The binder covers a surface of an Hsp20/alpha crystallin family protein from Chloroflexota that comprises a helix near the N-terminus, its flanking loops, and a neighboring patch of strands.

Target sequence: MSLYYVSPHRLARRIAALSESQRPDVHIPVDVTADEEGFTLIALVPGLAPDQVSIEVLEETITLRGEFQAPETGEGVRVLLSERPTGRFSRTLRLPASLDAARAEADVKQGVLTVRVPKAESAKAKQIKVKAK

Starting minibinder, 86 residues: SLDEEFYEFYLKYSGDEELMRRKAREFIREHGLSREELIRYSVRVMVVYGNISLSIARELLSELESIEDKLILLTILYYKFYKRHV

Folding the sequences together gives this model.
């Protein structure tokens, strides 16, 4: 139980501030394909282990989050070129059907993240009998 | 659409707190909205448009007790984060 009233306006300001602080630094490429049962997402996440990628599924959306680590440089090291993406990424995709989060699966293999998420049962096509009048 | 009605609610009634609360009760009644639906819509806006993780969004929403306040928050979130797509 909260001991203090929380106004929706104050909470909205806190949420807006949090949202600004969570802006990603990096854009990652993502392909999405669909079939009758669901969707497959393929994303490039080179150098990341499975536990370094966060996947959230909410209704019809999927969010991929993670962070590419900056390389460690020692004393006396001078950077001559730095083109590798480093920093946080966040990619939210809205799919054309509701999703079954409980059955979603993902893996990372050789820097490629593959996410398989089925459609929710209510989002699958149904045949309807046509009645004569 | 309901998304557009949430967005427009804030535009219409912001600036008059008493009116906003009364209109929020009417809106909930007229649309048959449940607490669970309001939470779900708010989380979606925060995650999809606000770049906020699901767990944090749920924790933040748990701070509001009343259903009217949940709707008012939802309409503010729609105003701040919802991007209208043609």
């Amino acid at each position: 139980m909260s001991l203090y009233y929380v106004s929706p306006h104050r909470l909205a300001r806190r949420i807006a501030a949090l949202s600004e602080s969570q802006r990603p630094d990096v854009h990652i490429p993502v392909d999405v394909t669909a079939d009758e049962e669901g969707f497959t997402l393929i994303a490039l996440v080179p150098g990341l282990a499975p536990d370094q990628v966060s996947i959230e599924v909410l209704e019809e959306t999927i969010t991929l989050r993670g962070e590419f680590q900056a390389p460690e440089t020692g004393e006396g090291v001078r950077v001559l070129l730095s083109e590798r993406p480093t920093g946080r990424f966040s990619r939210t995709l809205r799919l054309p059907a509701s999703l079954d989060a409980a059955r979603a699966e993902a893996d990372v293999k050789q820097g490629v993240l593959t996410v398989r998420v089925p459609k929710a049962e209510s989002a699958k096509a149904k045949q309807i009998k046509v009645k004569a009048k | 659409s309901l998304d557009e009605e949430f967005y427009e609610f804030y535009l219409k009634y912001s600036g008059d707190e008493e009116l906003m609360r009364r209109k929020a009760r009417e809106f909930i009644r007229e649309h048959g909205l449940s607490r669970e639906e309001l939470i779900r819509y708010s989380v979606r806006v925060m995650v999809v448009y606000g770049n906020i993780s699901l767990s944090i969004a749920r924790e933040l929403l748990s701070e509001l007790e009343s259903i009217e306040d949940k709707l008012i928050l939802l309409t503010i979130l729609y105003y701040k984060f919802y991007k209208r797509h043609v």

All structures here are computed rather than measured, so every effect on binding should be read as a prediction. Each round makes substitutions in the baseline, the best binder so far.

## Round 1: V43I+L64F+L73I

V43I+L64F+L73I is predicted to strongly disfavor binding. In the baseline, V43 rests on target L58, L64 on target V6 and L11, and L73 on target L11, A12 and I15. The variant cannot be placed reliably on the target. All three replacements remain hydrophobic, which suggests that shape matters at one or more of these positions.

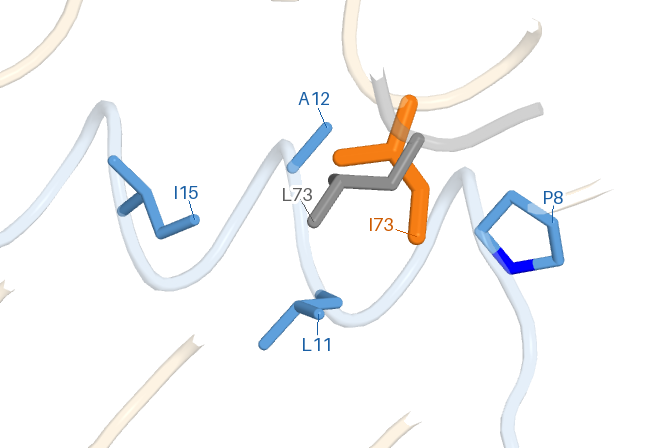
Binder L73I beside target P8, L11, A12 and I15, with the old side chain gray, the new one orange and target residues blue. These views use one predicted model apiece and draw its polar contacts as dashes; the description keeps to bonds found in a majority of the models.

## Round 2: M20L+L54I

Carrying M20L+L54I, the binder is expected to bind more strongly, and it becomes the baseline. Binder position 54 keeps its backbone hydrogen bond to target E56, while its packing shifts from target L58 to E56. Position 20 only grazes target H9, before and after. Branched isoleucine may fit the strand better, though neither substitution is tested alone.

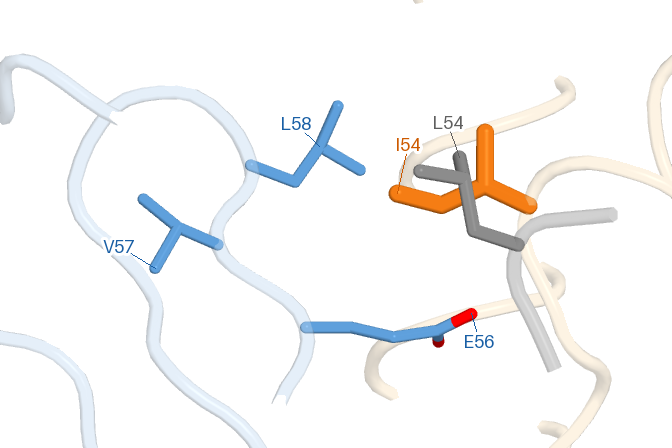
Binder L54I with target E56, V57 and L58.

## Round 3: G50A+S55A+K80V

What G50A+S55A+K80V does to predicted binding is improve it, and all three are carried forward. A50 retains glycine's backbone hydrogen bond to target S19, and neither A55 nor V80 makes a lasting contact. Binder E17 loses a hydrogen bond to target H9, and binder I52 its packing against target S19. These contacts do not explain the gain, although alanine may stabilize the binder's helices.

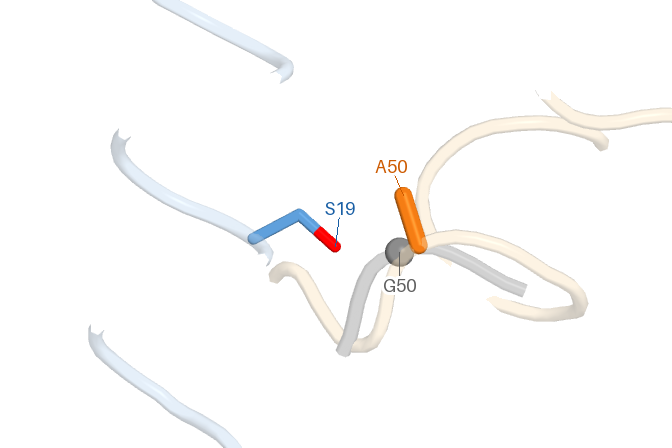
Binder G50A next to target S19.

## Round 4: A55V+E63R

Against the baseline, A55V+E63R is predicted to give a far poorer binder. E63 lies against target V6 and forms a salt bridge with target R14. Arginine gives up both and brings a positive charge close to R14, while binder V55 merely brushes target E56. Charge repulsion is a plausible cause.

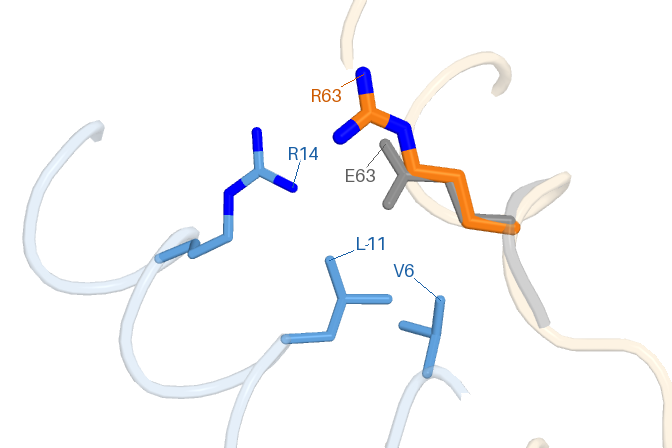
Binder E63R with target V6, L11 and R14.

## Round 5: Y10Q+V43G+R44Q

When binding is computed for Y10Q+V43G+R44Q, it suffers greatly. Q10 loses tyrosine's packing and hydrogen bond with target H9, G43 gives up a light touch on target L58, and Q44 lacks arginine's salt bridges to target E59 and E60. Binder V47, N51 and I54 also lose contacts, suggesting a wider loosening along the target's strands.

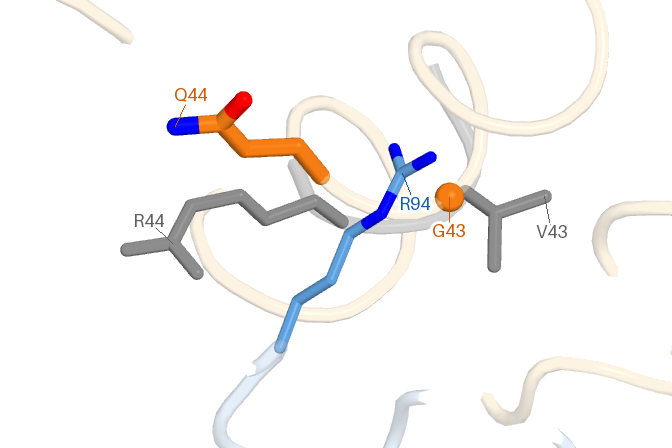
Binder V43G+R44Q near target R94, with the old binder superimposed on the new pose.

## Round 6: I52L+E63A+L64F

If the binder undergoes I52L+E63A+L64F, the complex is expected to form much less readily. L52 still meets target L18 and adds a backbone hydrogen bond to target R65, and F64 extends its packing to target S7 and P8. A63, however, loses target V6 and R14, and binder L73 leaves target I15. The added contacts apparently cannot offset the lost salt bridge and packing.

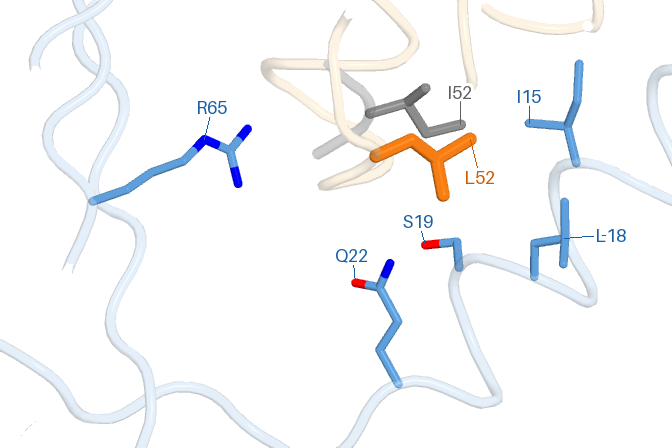
Binder I52L among target I15, L18, S19, Q22 and R65.

## Round 7: L20Q+N51Y+S53N

L20Q+N51Y+S53N heavily disfavors modeled binding. In the baseline, loop residue N51 hydrogen-bonds to target R65, S90 and the backbone of Q22, whereas binder L20 and S53 hardly reach the target. No dependable pose emerges for the variant. Tyrosine may be too large to reproduce asparagine's bonds, but its partners could also contribute.

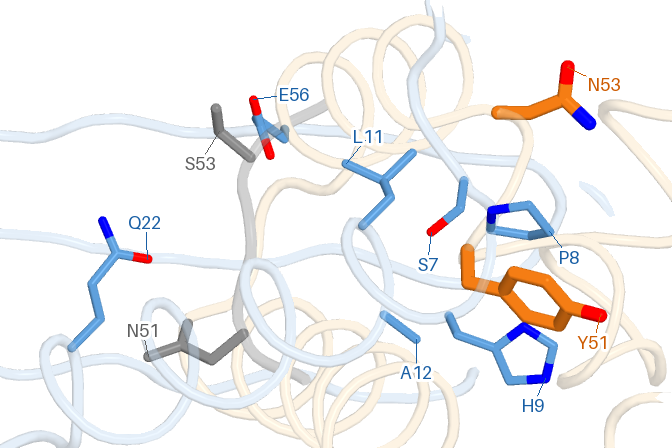
Binder N51Y+S53N overlaid on the earlier pose, with target residues including H9, Q22 and E56.

## Round 8: R44S+E63Q+D69E

With R44S+E63Q+D69E, the design is predicted to be a much weaker binder than the baseline. S44 forfeits the salt bridges to target E59 and E60, and Q63 replaces the one to target R14 with a hydrogen bond. E69 still bonds to target Y5 but no longer packs against it. Neutral polar groups seem poor substitutes for the charged pairs.

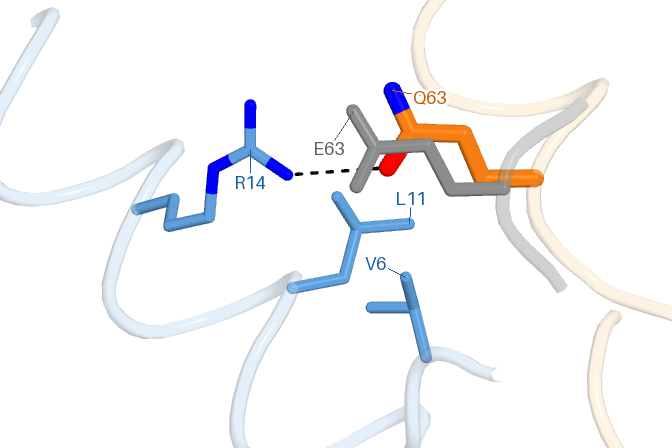
Binder E63Q with target V6, L11 and R14.

## Round 9: Y10N+I56Y

The computed effect of Y10N+I56Y is a large reduction in binding. Y56 settles against target L18, which isoleucine only skimmed, but N10 loses the hold on target H9. Binder V47 also parts from target L58, and binder A50 from target S19. Either removing one ring or adding the other could be shifting the fit.

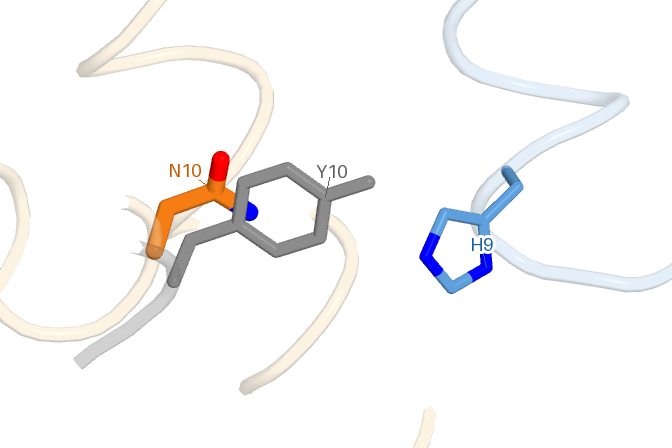
Binder Y10N beside target H9.

## Round 10: R44L+V48N+I76L

Relative to the baseline, R44L+V48N+I76L is predicted to leave a far poorer binder. L44 leans on target R94 but cannot pair with target E59 and E60, and N48 loses valine's packing on target T61. L76 preserves the contacts with target P8, H9 and A12, so the trouble more likely lies at the strands, where binder V47 and N51 lose contacts too.

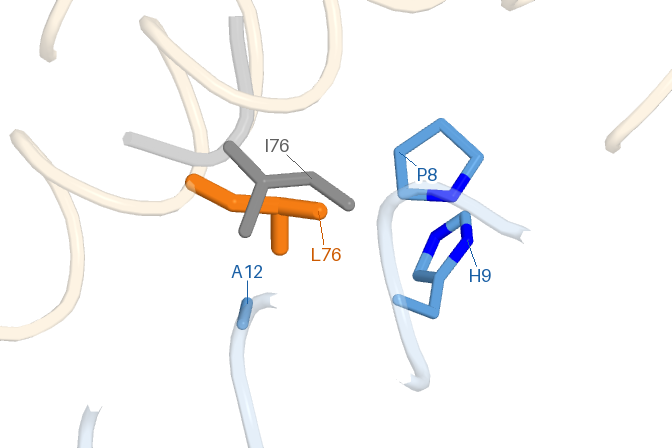
Binder I76L with target P8, H9 and A12.

## Round 11: E63F+L77A+F81H

Evaluated in the model, E63F+L77A+F81H hurts binding severely. The baseline pairs E63 with target R14, sets L77 against target I15, and lays F81 across target I15, A16 and S19. The variant's placement is uncertain, but losing both a charge and nonpolar bulk plausibly undermines its hold on the target helix.

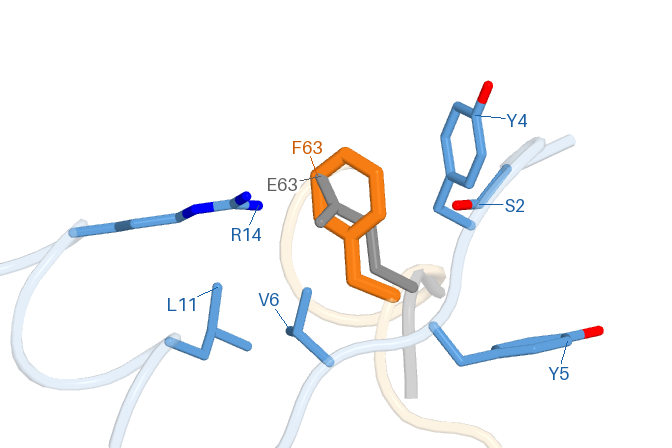
Binder E63F with target residues including V6, L11 and R14.

## Round 12: I54R+D69E

After I54R+D69E, the complex is predicted to form far less readily. R54 loses the backbone hydrogen bond to target E56 and the packing on target E56 and L58. Binder R40 and R44 both let go of target E59. Since E69 still reaches target Y5 and P8, the long, charged arginine is the likelier cause, though D69E may share responsibility.

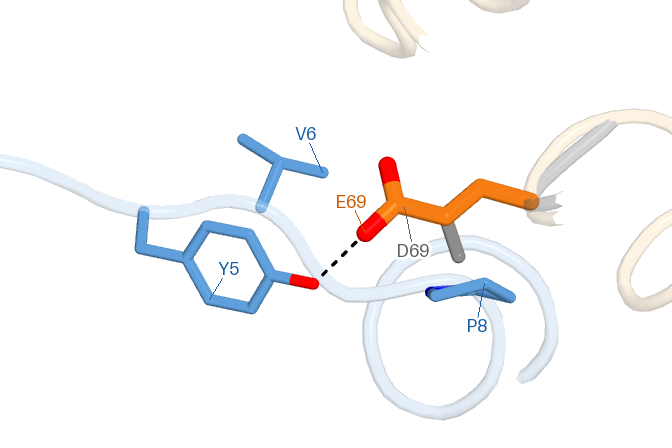
Binder D69E near target Y5, V6 and P8, with the old binder superimposed on the new pose.

## Round 13: N51S+I54V+E65M

N51S+I54V+E65M is computed to disfavor binding by a wide margin. It shortens N51, which bonds to target Q22, R65 and S90, and I54, which sits on target E56 and L58. Binder E65 has no stable contact to lose. The smaller side chains may fall short of their partners, but there is no trustworthy pose to confirm this.

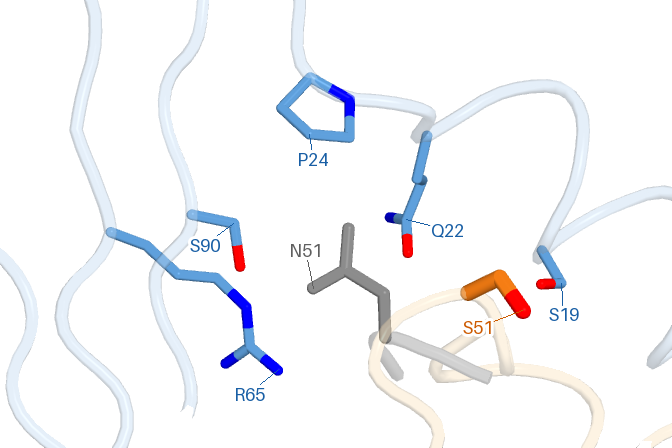
Binder N51S overlaid on the earlier pose, with target S19, Q22, P24, R65 and S90.

## Round 14: R40Y+N51Y+L73M

Carrying R40Y+N51Y+L73M, the binder is expected to be weaker than the baseline. Y40 touches target E59 without arginine's salt bridge, and Y51 trades asparagine's hydrogen bonds for packing on target Q22, R23 and P24. M73 keeps target P8 and L11 but loses A12 and I15. Tyrosine can thus be accommodated at binder position 51, yet the new packing apparently does not repay the combined losses.

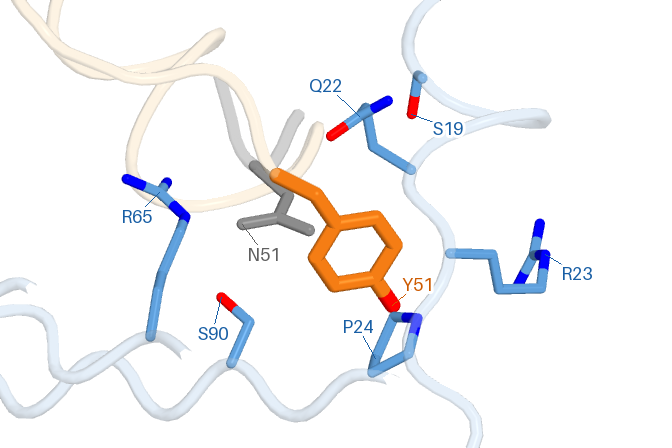
Binder N51Y among target S19, Q22, R23, P24, R65 and S90.

## Round 15: R44H+M46F+D69S

What R44H+M46F+D69S does to modeled binding is reduce it sharply. In the baseline, R44 pairs with target E59 and E60, M46 meets target I15, and D69 engages target Y5 and P8. The variant finds no convincing position. Mostly uncharged histidine probably cannot sustain the salt bridges, and the bulkier F46 or shorter S69 may also fit poorly.

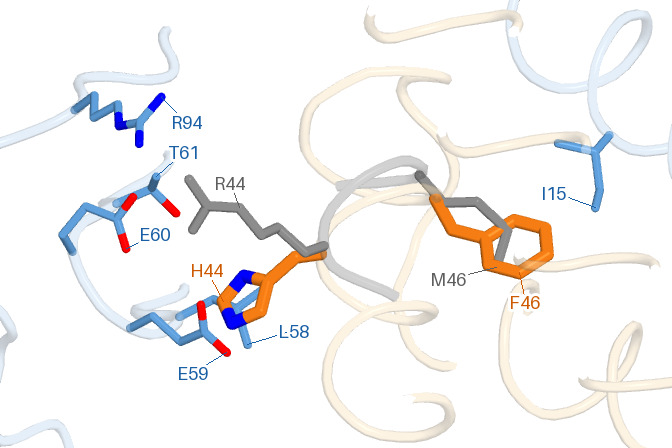
Binder R44H+M46F overlaid on the earlier pose, with target residues including I15, E59, E60 and R94.

## Round 16: D3E+G15D+S42G

Against the baseline, D3E+G15D+S42G is predicted to make a better binder, and it is kept. None of these positions holds a steady contact with the target, before or after. Elsewhere, binder L60 moves from target L11 to I15, binder L77 gains target A12, and binder Y10 releases target H9. An indirect adjustment is possible, but the contacts leave the cause unclear.

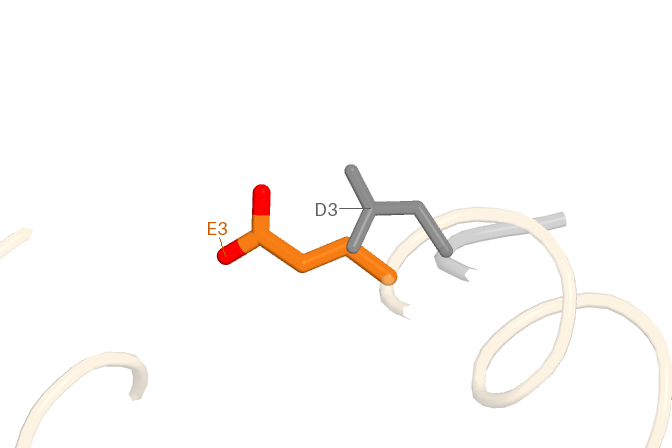
Binder D3E, with no target residue close enough to be drawn.

## The resulting design

The best design overall carries D3E+G15D+M20L+S42G+G50A+L54I+S55A+K80V, from rounds 2, 3 and 16. It is predicted to bind far better than the starting design, and its interface is modeled with confidence.

Final sequence: SLEEEFYEFYLKYSDDEELLRRKAREFIREHGLSREELIRYGVRVMVVYANISIAIARELLSELESIEDKLILLTILYYVFYKRHV

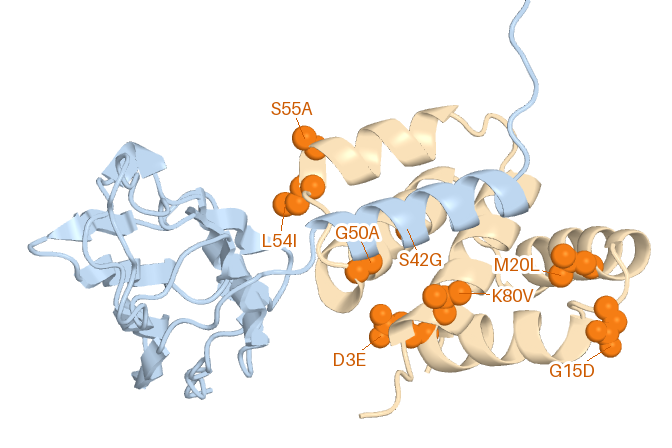
The whole final complex, with the target pale blue, the binder pale orange and side chains that differ from the start as orange spheres.

## What this target wants

Along the target helix, the predictions favor a hydrophobic face: binder M46, I52, L60, L64, L73, I76, L77 and F81 together cover target L11, A12, I15, A16 and L18. On the strands, they favor compact nonpolar side chains, with binder V43 and V47 on target L58, binder V48 on target T61, and binder I54 on target E56.

Around this packing, they favor matched polar groups. Binder R40 and R44 supply positive charge to the target's acidic E59–E60 loop, and binder E63 supplies negative charge to target R14. Binder N51 links target Q22, R65 and S90 through hydrogen bonds, and binder D69 bonds to target Y5.

The predictions argue against neutralizing or reversing those charges, replacing binder N51, or putting polar side chains at the packing positions. Extra aromatic bulk does not rescue such designs. Because substitutions always come in groups, these individual preferences remain inferences. The favored designs keep the salt bridges and change the binder modestly at the interface or at positions away from it.